The starting design is a nanobody that rests against an MmcQ/YjbR family DNA-binding protein, mainly through its CDR3 loop. All structures and binding effects here are computed, not measured at the bench.

Target: MTYEAFKLHALRLPHAWPDFPFNSHTLAVKVGAKVFALTDSLTFDFINLKCKPETSLVLQAKYEGIKPAFHMNKKHWISVYINAGISDALIVSLMQDSYSLVYSTIPKKDISGLQQDSRTLKI

Starting design: DVQLVESGGGLVHPGGSLRLSCAASGRTSSLYPMGWFRQAPGKDREFVAAIYLEGGSAYYADSVQGRFTISRDNDKNSVYLQMNSLKPEDTAVYYCAADDSKYSTLDEDDDLYWGRGTQVTVSS

Numbering is sequential along each chain, not by an antibody scheme. Binder Y103 nestles against target F22, T26, L38 and H71, while binder D107 and D109 pair with target K50. CDR2 and the framework add further contacts. Each trial makes replacements in the incumbent, the best binder so far.

## Trial 1

Binder Y103 hydrogen-bonds to the backbone of target H71, D109 pairs with target K50, and D110 hydrogen-bonds to target W77. Do Y103T, D109Q and D110N make a weaker binder?

Prediction: Yes, weaker, with no reliable pose. Losing an aromatic ring and two negative charges probably costs both packing and electrostatic attraction.

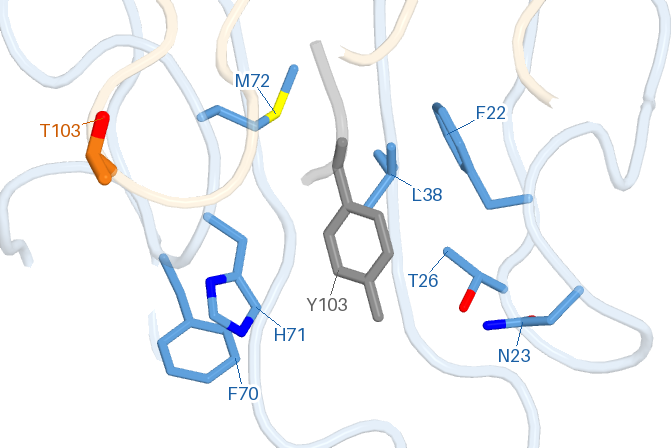
Y103T overlaid on the earlier pose near target F22 and H71, with the old side chain gray, the new orange and target residues blue. Dashes in these pictures mark polar contacts in a single prediction; only those that persist from model to model count as bonds in the text.

## Trial 2

Binder Y52 rests on target P21 and F22; binder L112 has no lasting contact. Is the effect of Y52Q and L112I on affinity positive, negative or null?

Prediction: Positive, and both replacements enter the incumbent. Q52 still meets target F22, and binder D107 and D110 gain salt bridges to target K34 and K50, respectively. Binder Y59 loses its hydrogen bond to target D19. Better charge pairing may explain the gain, though neither replacement is tested alone.

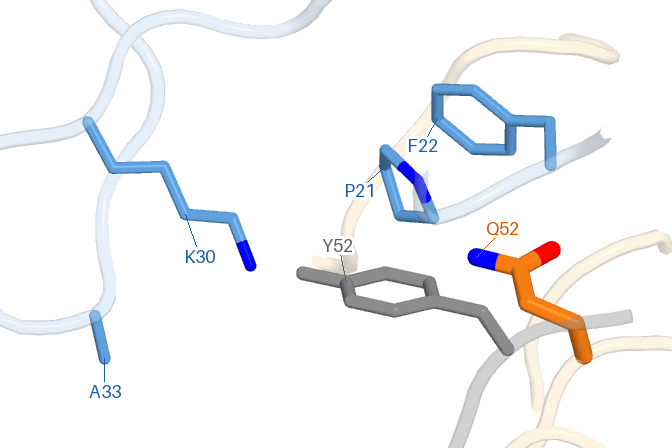
Y52Q beside target P21 and F22.

## Trial 3

Binder S57 grazes target P21, S101 touches target M72, and D107 pairs with target K34 and K50. Claim: the S57V, S101E, D107W variant and the incumbent bind about equally. True or false?

Prediction: False; the variant binds worse. In a different pose, V57 meets target F70 and H71, E101 hydrogen-bonds to target N73, and W107 lies on target F22. These contacts apparently cannot compensate for the lost salt bridges.

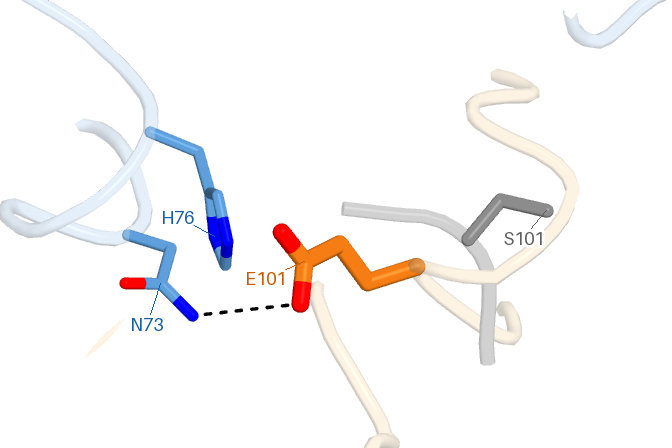
S101E near target N73 and H76, with the old binder overlaid on the new pose.

## Trial 4

Binder Y32 has no lasting contact, S104 grazes target F22 and H71, and binder T105 touches target F22 and V35. Do Y32K, S104G and T105L improve binding?

Prediction: No, binding declines sharply, and no dependable pose emerges. Leucine may be too bulky for threonine's place.

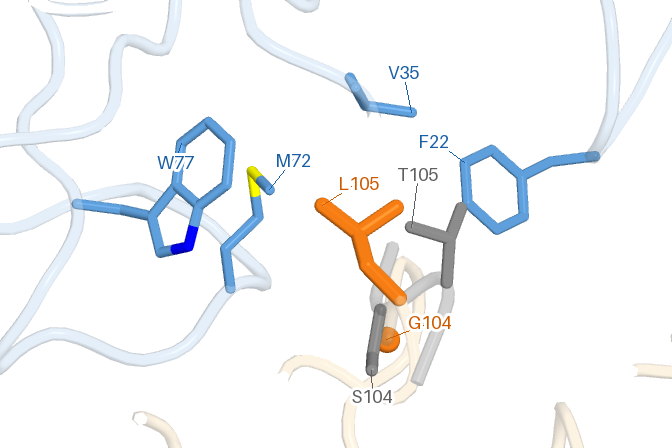
T105L and S104G with target F22, V35, M72 and W77.

## Trial 5

Binder S29 lacks a steady partner, and S104 only brushes target F22 and H71. Do S29F and S104G do anything to binding?

Prediction: Yes, they weaken it greatly, leaving the pose uncertain. The sparse original contacts do not explain this.

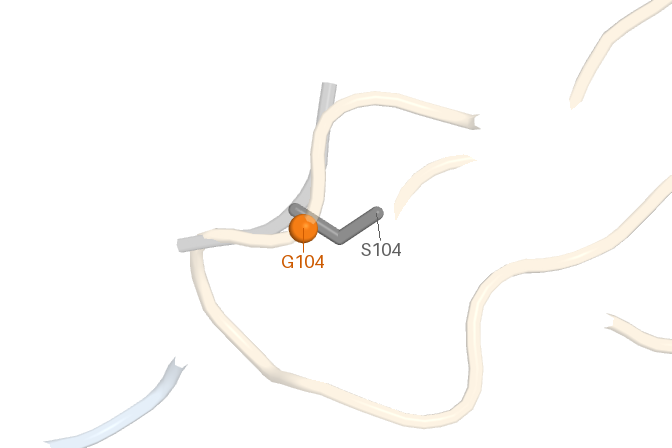
S104G, with no target residue close enough to draw.

## Trial 6

Binder Y103 sits among target F22, T26, L38 and H71, D107 pairs with target K34 and K50, and D109 now touches target T105. Do Y103S, D107F and D109S hurt binding?

Prediction: Yes, they hurt it. The pose changes, and none of the new residues holds a steady contact, plausibly because the ring and charges that located the loop are gone.

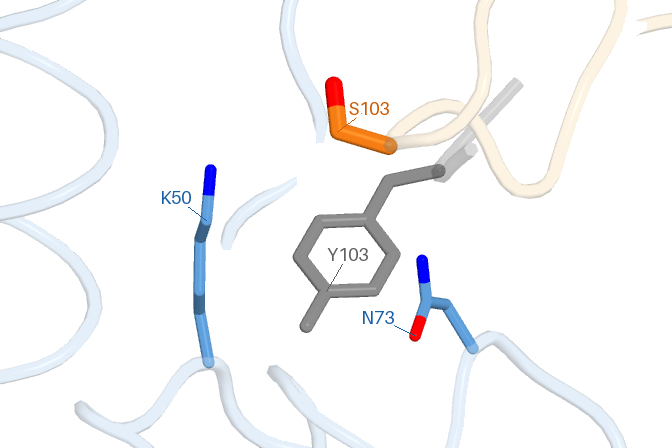
Y103S near target K50 and N73, with the old binder overlaid on the new pose.

## Trial 7

Binder S57 grazes target P21; binder D110 pairs with target K50 and hydrogen-bonds to target N73 and W77. Do S57T and D110T make a weaker binder?

Prediction: Yes, far weaker, without a reliable pose. Threonine can hydrogen-bond but cannot form a salt bridge, which may matter here.

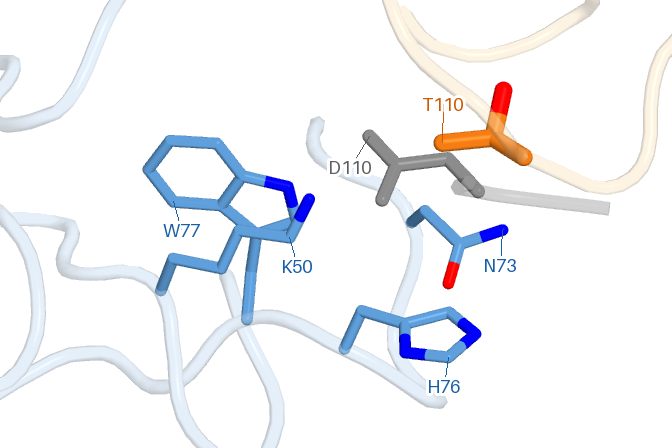
D110T among target K50, N73 and W77.

## Trial 8

Binder D109 touches target T105, and binder D110 engages target K50, N73 and W77. Is the effect of D109Q and D110S positive, negative or null?

Prediction: Strongly negative, with no clear placement. Removing both acids probably weakens attraction to the target's lysines.

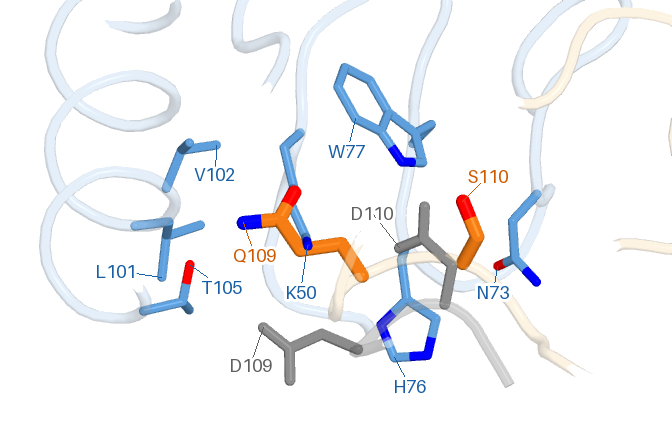
D109Q and D110S overlaid on the earlier pose near target K50, W77 and T105.

## Trial 9

Binder Y103 lies by target F22 and H71, D109 by target T105, and D110 by target K50. Claim: the Y103F, D109E, D110E variant binds about as well as the incumbent. True or false?

Prediction: False; it binds far worse and has no trustworthy pose. The ring and charges survive, suggesting that acid length or the tyrosine hydroxyl matters.

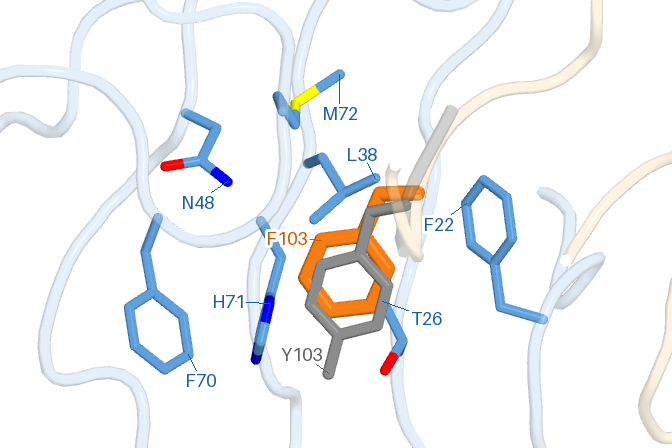
Y103F among target F22, T26, L38 and H71.

## Trial 10

Binder S101 touches target M72, and binder D110 pairs with target K50. Do S101G and D110T improve binding?

Prediction: No, binding declines steeply, with the pose unresolved. D110T is shared with trial 7, pointing to the missing acid without isolating it.

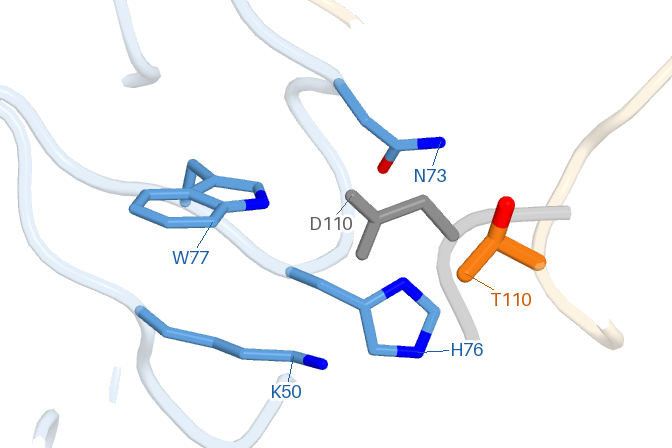
D110T beside target K50, N73 and W77.

## Trial 11

Binder K102 and Y103 both lie against target H71 and bond to it backbone to backbone. Do K102L and Y103S affect binding at all?

Prediction: Yes, they weaken it severely, and no firm pose emerges. Serine is probably too small to cover the surface that tyrosine does.

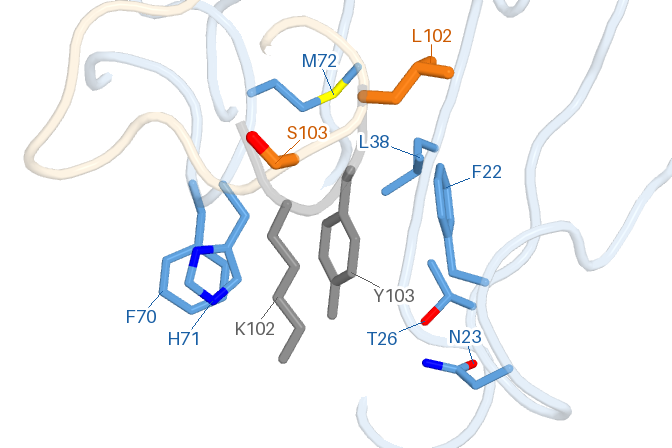
Y103S and K102L overlaid on the earlier pose near target F22 and H71.

## Trial 12

Binder S104 brushes target F22 and H71, while binder D110 engages target K50, N73 and W77. Do S104H and D110G hurt binding?

Prediction: Yes, badly, leaving no reliable pose. Glycine removes the acid, and histidine may crowd the loop.

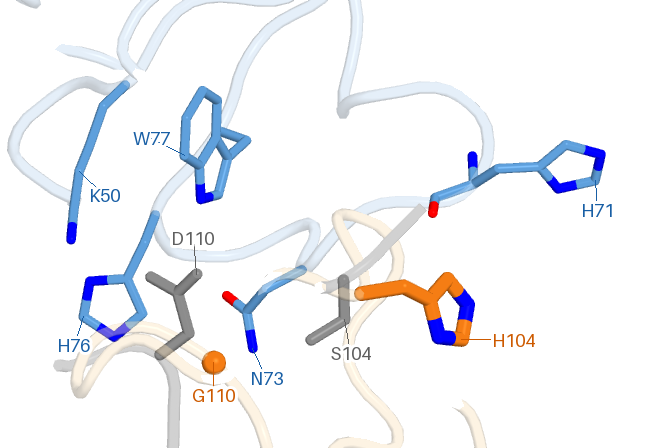
D110G and S104H overlaid on the earlier pose near target K50, H71 and W77.

## Trial 13

Binder S57 grazes target P21, K102 meets target H71, and D109 touches target T105. Do S57T, K102A and D109N make a weaker binder?

Prediction: Yes, much weaker, with uncertain placement. Lost lysine packing or lost aspartate charge could contribute.

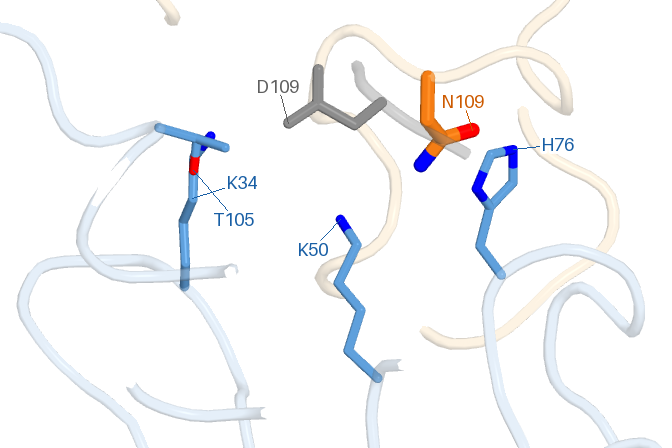
D109N overlaid on the earlier pose near target K34, K50 and T105.

## Trial 14

Binder P33 has no lasting contact, Q52 touches target F22, and binder T105 meets target F22 and V35. Is the effect of P33A, Q52N and T105L positive, negative or null?

Prediction: Strongly negative, without a dependable pose. T105L recurs from trial 4 and is a suspect, though the shorter asparagine may also lose contact.

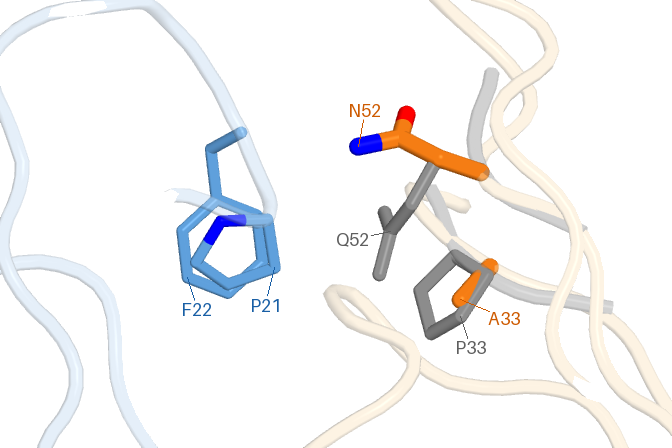
Q52N and P33A overlaid on the earlier pose near target P21 and F22.

## Trial 15

Binder Y59 rests on target P21, and D109 on target T105. Claim: the Y59P, D109V variant and the incumbent bind about equally. True or false?

Prediction: False; the variant binds far worse, with no clear pose. Proline may distort the strand, while valine removes a charge near target lysines.

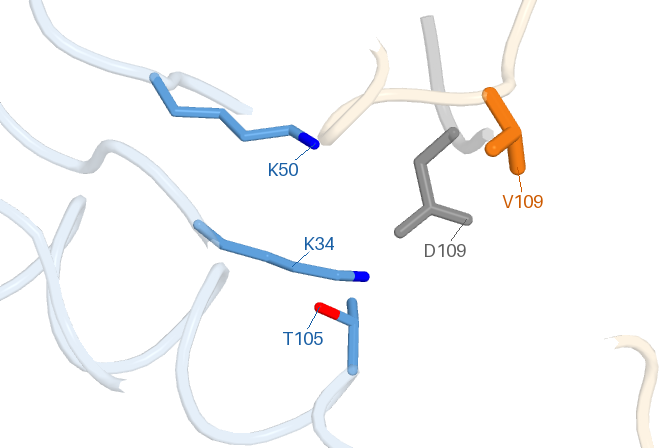
D109V overlaid on the earlier pose near target K34, K50 and T105.

## Trial 16

Binder Y32 and P33 lack steady contacts, and S104 brushes target F22 and H71. Do Y32K, P33A and S104G improve binding?

Prediction: Yes, binding improves greatly, and all three enter the incumbent. K32 and A33 have no steady contact, and G104 only grazes target F22. Elsewhere, binder F47 now meets target A33, while binder K102 loses its backbone bond and D107 its salt bridge to target K34.

These contacts do not readily explain the gain; altered loop shape might. Trial 4 shares Y32K and S104G, so the contrast suggests that T105L harms, A33 helps, or both.

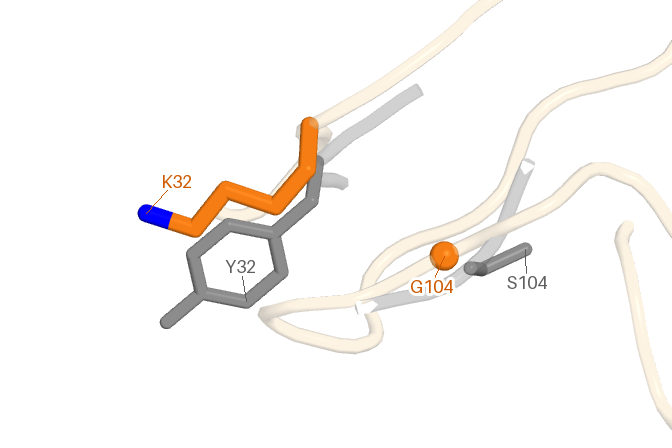
S104G and Y32K, with no target residue close enough to draw.

## Trial 17

Binder S29, D99 and D100 have no lasting target contacts. Do S29F, D99S and D100E do anything to binding?

Prediction: Yes, they weaken it greatly. The new residues also lack steady contacts, but the pose shifts and binder E46 loses its salt bridge to target K109. The effect is probably indirect, and S29F, shared with trial 5, may contribute.

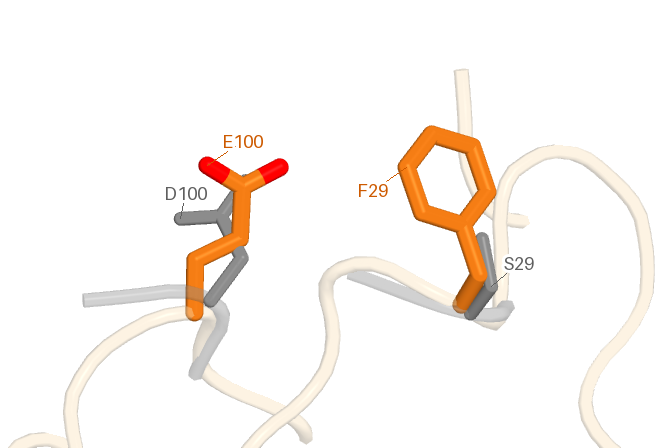
S29F and D100E, with the old binder overlaid on the new pose and no target residue close enough to draw.

## What the target wants

The best design comes from trial 16 and carries Y32K, P33A, Y52Q, S104G and L112I. It is predicted to bind far better than the start, with moderate confidence in its interface.

Final design: DVQLVESGGGLVHPGGSLRLSCAASGRTSSLKAMGWFRQAPGKDREFVAAIQLEGGSAYYADSVQGRFTISRDNDKNSVYLQMNSLKPEDTAVYYCAADDSKYGTLDEDDDIYWGRGTQVTVSS

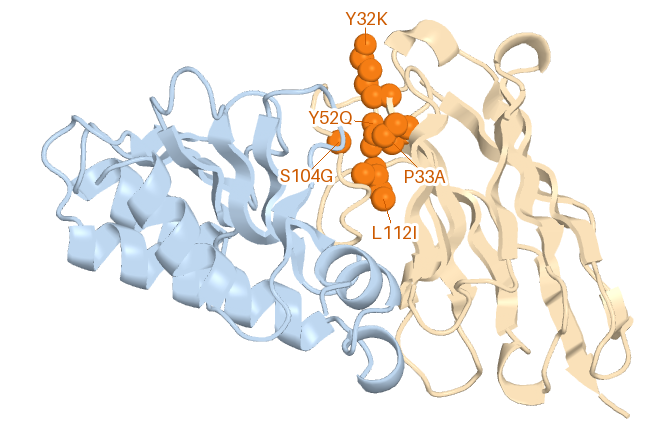
The final complex, with the target pale blue, the binder pale orange and replaced side chains as orange spheres.

The predictions favor tyrosine at binder position 103 against target F22, T26, L38 and H71, flanked by binder K102 on target H71 and a compact threonine at binder 105 on target V35. They also favor short acids: binder D107 and D109 pair with target K50, and binder D110 meets target N73 and W77. Outside CDR3, binder Q52 touches target F22, while framework E46, D62, S63 and Q65 engage the target stretch from P107 to L114.

The predictions disfavor shrinking binder Y103, neutralizing or lengthening those acids, and placing bulky residues at binder 29 or 105, although each lesson rests on combined replacements. The predicted gains come from keeping the main CDR3 contact residues and changing those around them.